Biochemist: The starting design is a 120-residue nanobody against a Campylobacter glycosyltransferase family A protein, possibly just one domain of it.

Target: MNNFKIGIIVAVYNSYPYIKKCVESLINQTYQNIEICLVNDGSTDKDTLDFLNNVINIDDRIIVINKPNGGAGSARNVGIDYFNNIKANIIGGGVRLCNVCR

Nanobody: QVQLQESGGGSVQAGGSLRLSCVASGSIGIINLMDWYRQAPGKQRELVAGINDAGKTKYGDFVKGRFTISRDNAKNTVYLQMDSLKPEDTAVYYCAALIRYSPHLYNEYWGHGTQVTVSS

Predicted complex (target, then binder):
């Protein structure tokens, strides 16, 4: 039985408190073998930035990539590049985009 | 905090060569990925080449063996050797780096770009 690691990309831009609910949902799901890549697309609001600074201490499956603002598509591409070029030998279950942050 | 500075751009005739350099400076963590992108007027930015911290390289399909990426870790520098240049290679070339500061924290940085112009 293969327990493949799944990469999850979440684009984040000034989305507190929705990003908190999104992250809580992801860490508490039944399938545990995940890596969560939060791509901060240049957020400027304090609550989003404070959340991102603290979230890396909550669950060791979470990483944060900060990038200059470029829109959700550019944030998604950064996450894809991370998994394809840095984590490719670990992610056997594929990469998924999370749409929970409206 | 971190600055990426491209150099080596300029004008050259078709068939010529240029070598681009990108130097990273500032509060540098571990550089996991360094890429070259290009953007011609009216076109979308596209990947030219990339190199990770293990030395593994990638190239855009249009490169067809004409360009070579390399890095000098001691100087925090990435190079792009461009040979057999064509007018369609005319673009602004940008350096980008993905830099790790901890196991859970990365930042992406971009340079300001350097112009490459290839005349027929």
């Amino acid at each position: 039985m293969n327990n493949f690691k799944i990469g999850i990309i979440v684009a984040v831009y000034n989305s507190y408190p929705y990003i908190k609910k999104c992250v809580e949902s992801l860490i508490n799901q039944t399938y545990q073998n995940i890596e969560i890549c939060l791509v901060n697309d240049g957020s400027t609001d304090k609550d989003t930035l404070d959340f991102l600074n603290n979230v890396i201490n909550i669950d060791d499956r979470i990483i944060v990539i900060n990038k200059p603002n470029g829109g959700a598509g550019s944030a998604r591409n950064v996450g894809i590049d991370y998994f394809n070029n840095i984590k490719a030998n670990i992610i056997g279950g594929g990469v998924r985009l999370c749409n929970v942050c409206r | 905090q971190v600055q990426l500075q491209e150099s080596g751009g300029g004008s050259v005739q078709a068939g010529g060569s240029l070598r681009l350099s990108c130097v990273a400076s500032g509060s540098i963590g571990i550089i996991n990925l360094m890429d070259w992108y290009r953007q011609a007027p009216g076109k979308q930015r596209e990947l030219v080449a990339g190199i990770n911290d293990a030395g593994k390289t990638k190239y855009g399909d249009f490169v067809k063996g004409r360009f070579t990426i390399s890095r000098d870790n001691a100087k925090n520098t990435v190079y792009l050797q461009m040979d057999s240049l064509k007018p369609e290679d005319t673009a602004v070339y940008y350096c980008a780096a993905l830099i790790r500061y901890s196991p859970h924290l990365y930042n992406e940085y971009w340079g300001h770009g350097t112009q490459v112009t290839v005349s027929s």

How does it sit?

Structural biologist: Every structure and binding effect here is computed, not measured, and numbering runs sequentially along each chain. The nanobody's CDR3 lies along a target strand, with His104, Tyr106 and Glu108 making backbone hydrogen bonds to the target's Val64 and Asn66. Nearby, the nanobody's Asn32, Leu33, Tyr37, Lys58 and Leu98 meet a target helix carrying Asp81, Asn85 and Ile86.

Biochemist: The first trial changes Ala54 to Asp in CDR2 and His104 to Asn. Ala54 has no steady contact, while His104 touches the target's Ile56, Asp60 and Ile63. What happens?

Structural biologist: Predicted binding is essentially unchanged, so the start remains the reference, our best design so far. Asp54 finds no partner. Asn104 loses Asp60 but keeps both isoleucines and the hydrogen bonds to the target backbone at Ile62 and Val64, which may be enough.

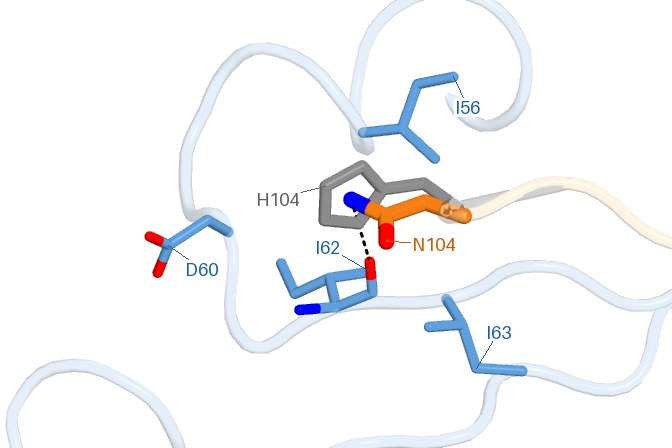
His104 to Asn near the target's Ile56, Asp60 and Ile63, with the old side chain gray, the new one orange and target residues blue. Dashes in these pictures mark polar contacts in a single prediction; the text counts only contacts that most of the models share.

Biochemist: What about Asn32 to Asp in CDR1, with Glu108 to Leu? The old residues rest against the target's Ile86 and Lys67, respectively.

Structural biologist: This is expected to be a stronger binder, and it becomes the reference. Both positions keep their partners, so the contacts don't explain the gain, and neither substitution can take sole credit.

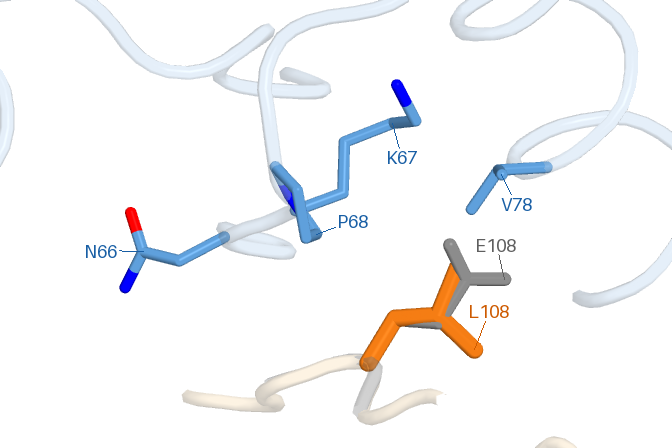
Glu108 to Leu beside the target's Asn66 and Lys67.

Biochemist: Next come Asp35 to Pro, Asn52 to Gly and Tyr106 to Arg. Asp35 sits near the target's like-charged Asp81, Asn52 hydrogen-bonds to its Asn85 backbone, and Tyr106 lies against its Ile63, Ile65 and Tyr82.

Structural biologist: They are predicted to impair binding severely. Pro35 and Gly52 make no steady contacts, and Arg106 loses Ile63. A charged, flexible side chain probably suits that hydrophobic patch poorly, though proline could also strain the nanobody.

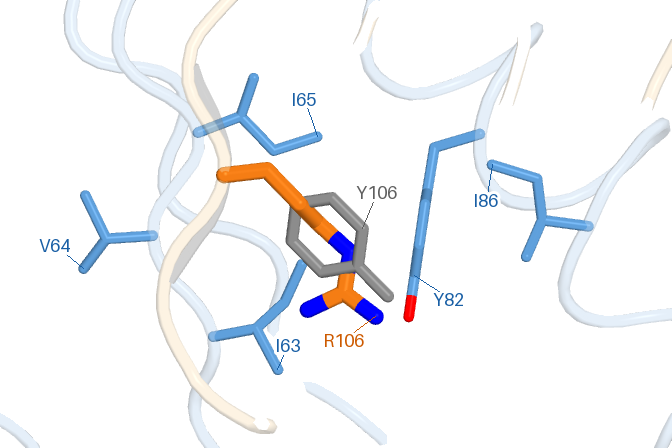
Tyr106 to Arg among the target's Ile63, Ile65 and Tyr82.

Biochemist: And Leu98 to Ser with Leu108 to Phe? These CDR3 leucines contact the target's Ile86 and Lys67, respectively.

Structural biologist: That is a much poorer predicted binder. Phe108 additionally reaches the target's Val78, and Leu33 picks up Ile86, but Ser98 hardly reaches Ile86. Lost hydrophobic cover there may outweigh the additions.

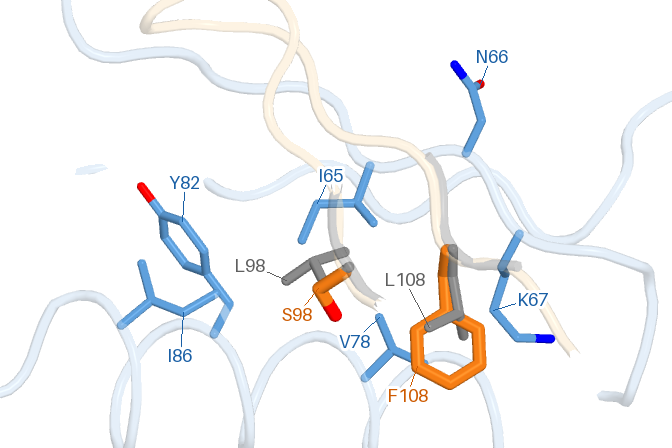
Leu98 to Ser and Leu108 to Phe, with the target's Lys67, Val78 and Ile86.

Biochemist: Take Leu33 to Thr, Tyr106 to Asn and Leu108 to Gln. The originals meet the target's Asn85, hydrophobic patch and Lys67, in that order.

Structural biologist: The combination is expected to reduce affinity sharply. No reliable pose emerges, so the new contacts are unknown. Losing the ring at 106 is one plausible cause.

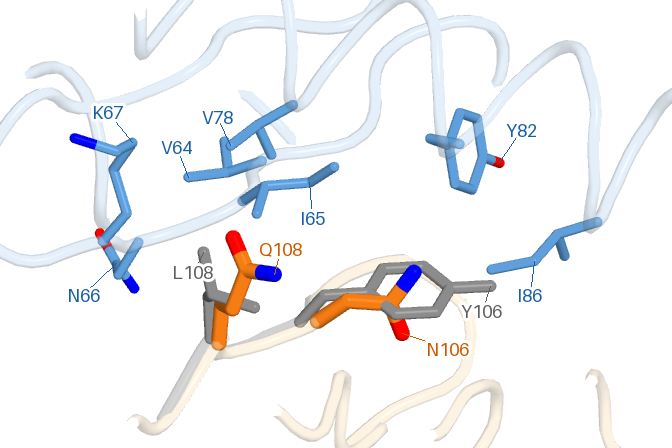
Tyr106 to Asn and Leu108 to Gln, laid onto the reference pose near the target's Ile65, Lys67 and Tyr82.

Biochemist: How about Asp35 to Thr, Leu105 to Ser and Tyr106 to Phe? Asp35 neighbors the target's Asp81, Leu105 covers its Val64, and Tyr106 occupies the patch.

Structural biologist: Expect a far weaker binder. Phe106 keeps the patch contacts, but Ser105 only grazes Val64 and Thr35 has no steady partner. The nanobody's Lys58 also loses the salt bridge it makes to the target's Asp81 in the reference, and Asp32 leaves Ile86. The cost may therefore lie outside position 106.

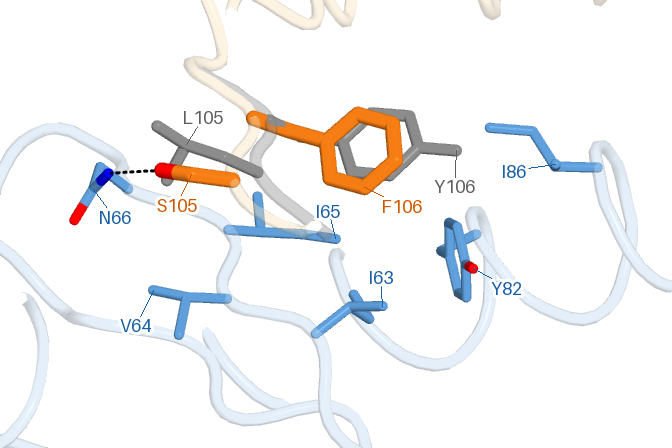
Leu105 to Ser and Tyr106 to Phe along the target's Ile63, Val64 and Ile65.

Biochemist: Now Asp35 to Phe, Leu105 to Tyr and Leu108 to Thr, at positions facing the target's Asp81, Val64 and Lys67?

Structural biologist: These are predicted to impair binding greatly. Tyr105 reaches the target's Leu52, Asn53 and Ile56, and Thr108 adds a hydrogen bond to the Asn66 backbone. But Phe35 scarcely meets Asp81, and Lys58 loses both Asp81 and Asn85. Gains along the strand may not repay disruption at the helix.

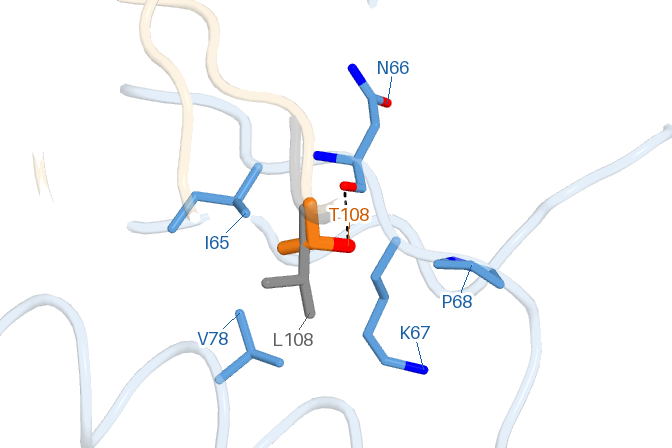
Leu108 to Thr near the target's Asn66 and Lys67.

Biochemist: What of Asp35 to Ser and Leu105 to Asn, again facing the target's Asp81 and Val64?

Structural biologist: The pair is expected to reduce affinity. Asn105 trades Val64 for a hydrogen bond to Asn66, Ser35 has no steady contact, and the Lys58 salt bridge disappears again. Despite its apparent repulsion, Asp35 might help organize this region, though it never changes alone.

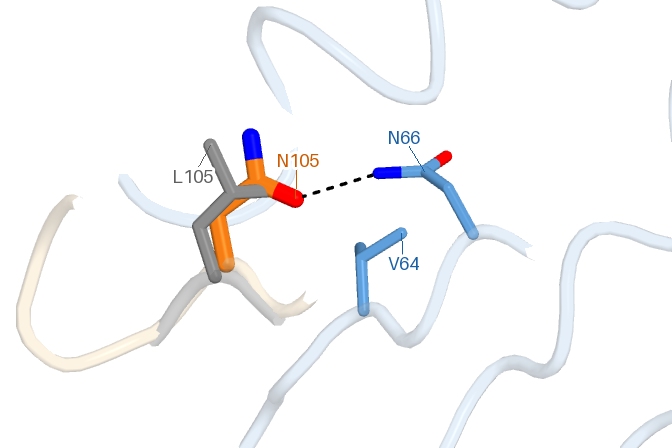
Leu105 to Asn beside the target's Val64 and Asn66.

Biochemist: Then Pro103 to Ile with His104 to Pro? Pro103 just brushes the target's Ile63, while His104 bonds to the strand's backbone.

Structural biologist: This is a far poorer predicted binder, with no dependable pose. Proline lacks a backbone NH and restricts the chain, so at 104 it could disrupt strand pairing.

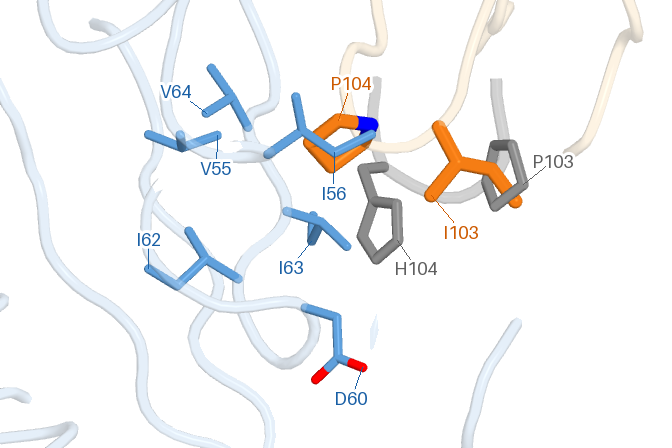
Pro103 to Ile and His104 to Pro near the target's Ile62, Ile63 and Val64.

Biochemist: And His104 to Leu with Leu108 to Ile? Both old residues pair with the target strand, and His104 also bonds to its Ile62 backbone.

Structural biologist: Those are expected to reduce affinity steeply, and the nanobody cannot be placed confidently. Unlike histidine or asparagine, leucine offers no side-chain hydrogen bond, which may matter at 104. Ile108 could contribute too.

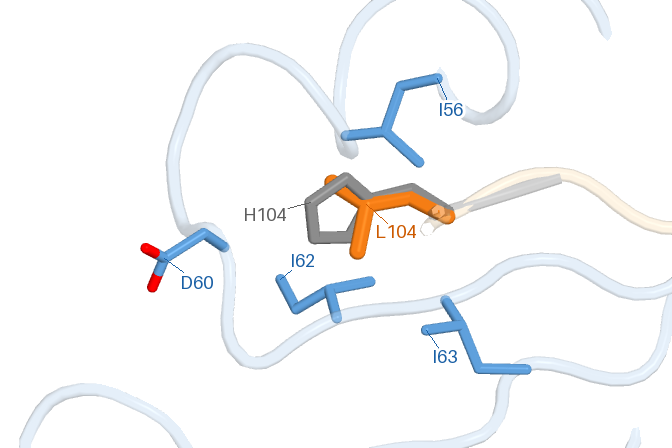
His104 to Leu near the target's Ile56, Asp60 and Ile62.

Biochemist: Consider Ile28 to Val, Lys58 to Arg and Tyr106 to Trp. Ile28 has no steady contact, Lys58 meets the target's Asp81 and Asn85, and Tyr106 sits on the patch.

Structural biologist: Together they are predicted to improve binding, giving a new reference. Val28 makes no steady contact, and Arg58 keeps Asn85 without the salt bridge, so that bridge seems dispensable. Trp106 retains Ile63, Ile65 and Tyr82. Its larger ring may cover them better, although its effect isn't isolated.

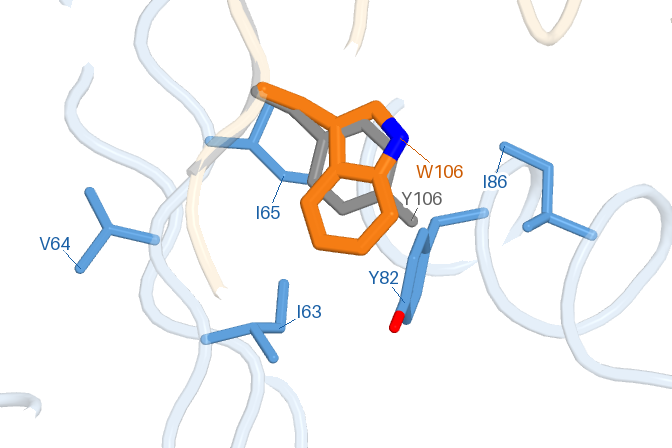
Tyr106 to Trp against the target's Ile63, Ile65 and Tyr82.

Biochemist: What about Asn52 to Thr, Trp106 to Val and Asn107 to Leu? Asn52 now only skims the target's Asn85, Trp106 covers the patch, and Asn107 hydrogen-bonds to the target's Asn66.

Structural biologist: That variant is expected to be a much weaker binder, and its placement is uncertain. Valine probably covers too little of the patch, and leucine cannot reproduce asparagine's side-chain hydrogen bonding.

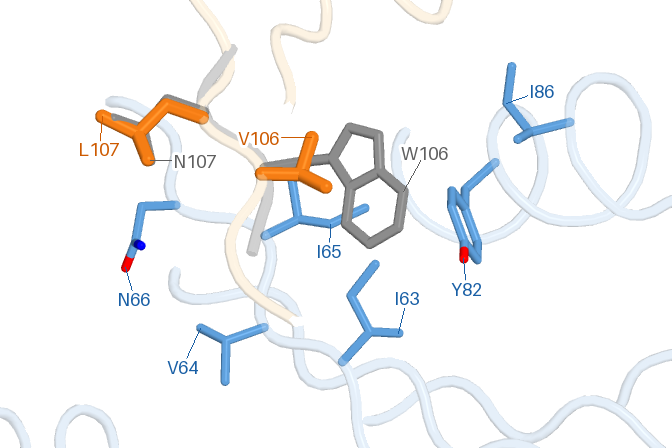
Trp106 to Val and Asn107 to Leu near the target's Ile65, Asn66 and Tyr82.

Biochemist: Next, Leu33 to Tyr, Pro103 to Arg and Leu105 to Ser. The originals touch the target's Asn85, Ile63 (faintly) and Val64.

Structural biologist: The result is a substantially poorer predicted binder. Tyr33 and Arg103 keep similar contacts, and Arg58 gains a salt bridge to Asp81. Ser105 again barely reaches Val64, suggesting that lost packing contributes.

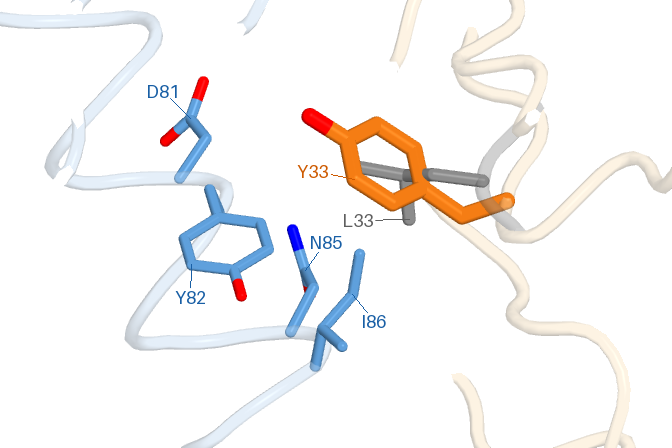
Leu33 to Tyr near the target's Asn85 and Ile86.

Biochemist: And Ala54 to Gly, Arg58 to Lys and Pro103 to Arg? Ala54 has no steady partner, Arg58 leans on the target's Asn85, and Pro103 grazes its Ile63.

Structural biologist: They are predicted to impair binding. Gly54 stays out of contact, while Lys58 and Arg103 form salt bridges to the target's Asp81 and Asp60. The contacts don't explain the decline, though losing proline may loosen CDR3.

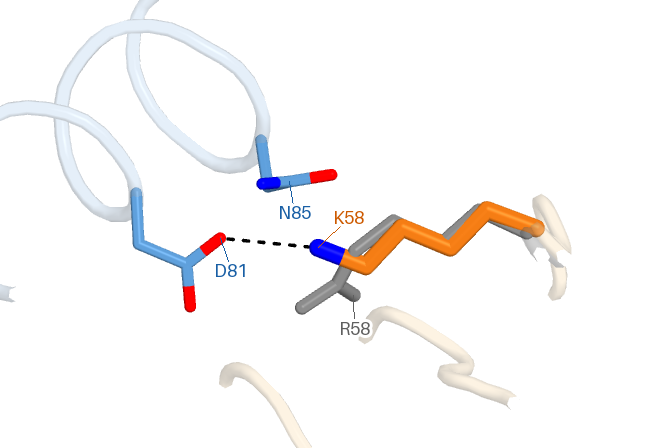
Arg58 to Lys beside the target's Asp81 and Asn85.

Biochemist: How do Asp32 to Leu and Leu108 to Ala fare, replacing residues on the target's Ile86 and Lys67?

Structural biologist: They are expected to reduce affinity markedly, with no trustworthy pose. Alanine may be too short to lie against Lys67, or position 32 may need a polar residue.

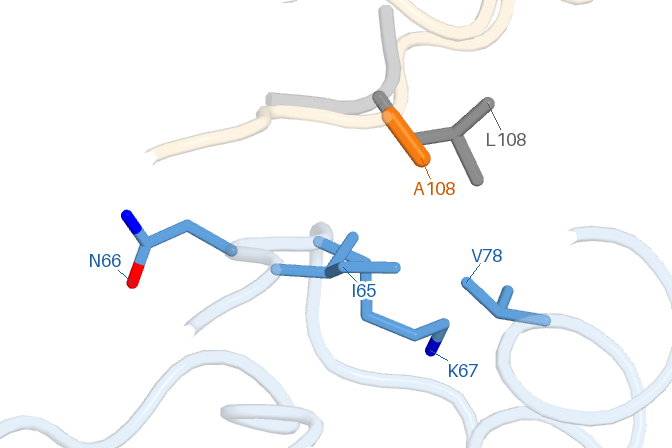
Leu108 to Ala near the target's Asn66 and Lys67.

Biochemist: What about Asp53 to Leu, Ala54 to Gly and Leu108 to Gln? The two CDR2 residues have no steady contacts, and Leu108 meets the target's Asn66 and Lys67.

Structural biologist: This set is expected to enhance affinity and becomes the reference. Leu53 and Gly54 gain no steady partners and Gln108 keeps the same ones, so the contacts offer no explanation. Gln108 and Gly54 each appeared in a poorer predicted binder earlier, showing why combined substitutions are hard to judge individually.

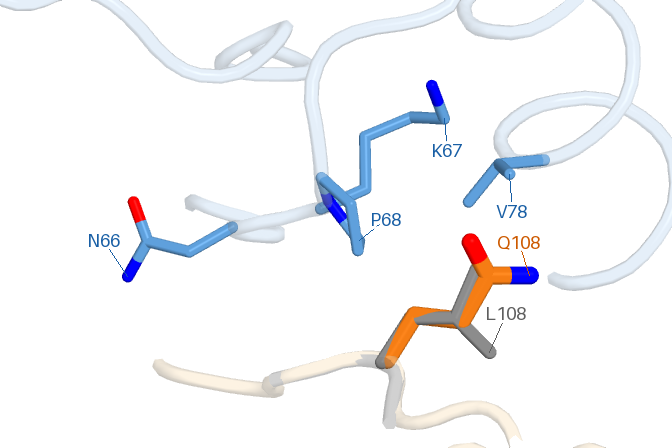
Leu108 to Gln beside the target's Asn66 and Lys67.

Biochemist: Which design is best overall?

Structural biologist: That one, a far better predicted binder than the start, with a confidently modelled interface. It carries Ile28 to Val, Asn32 to Asp, Asp53 to Leu, Ala54 to Gly, Lys58 to Arg, Tyr106 to Trp and Glu108 to Gln.

Final sequence: QVQLQESGGGSVQAGGSLRLSCVASGSVGIIDLMDWYRQAPGKQRELVAGINLGGKTRYGDFVKGRFTISRDNAKNTVYLQMDSLKPEDTAVYYCAALIRYSPHLWNQYWGHGTQVTVSS

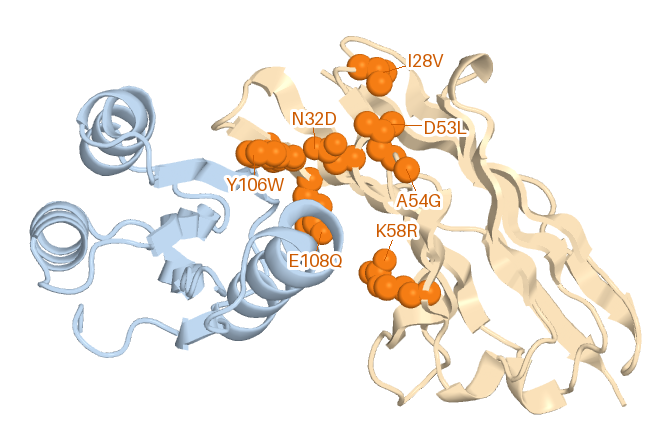
The final complex, with the target pale blue, the nanobody pale orange and side chains that differ from the start as orange spheres.

Biochemist: So what does this target want?

Structural biologist: The predictions favor a CDR3 paired with the target's Val64 and Asn66 backbone, and a large aromatic at 106 over its Ile63, Ile65 and Tyr82. Around that, they favor proline at 103, histidine or asparagine at 104, leucine at 105, asparagine at 107, and glutamine or leucine at 108. Facing the target helix, they favor keeping the nanobody's Asp32, Leu33, Asp35, Arg58 and Leu98. Tyr37 and Trp110 contact the target's Asp81 and Pro68 but are never varied.

With substitutions always combined, these preferences are tentative. The predictions argue against proline or leucine at 104, small polar residues at 98 or 105, nonaromatic residues at 106, and assuming that an extra salt bridge will help.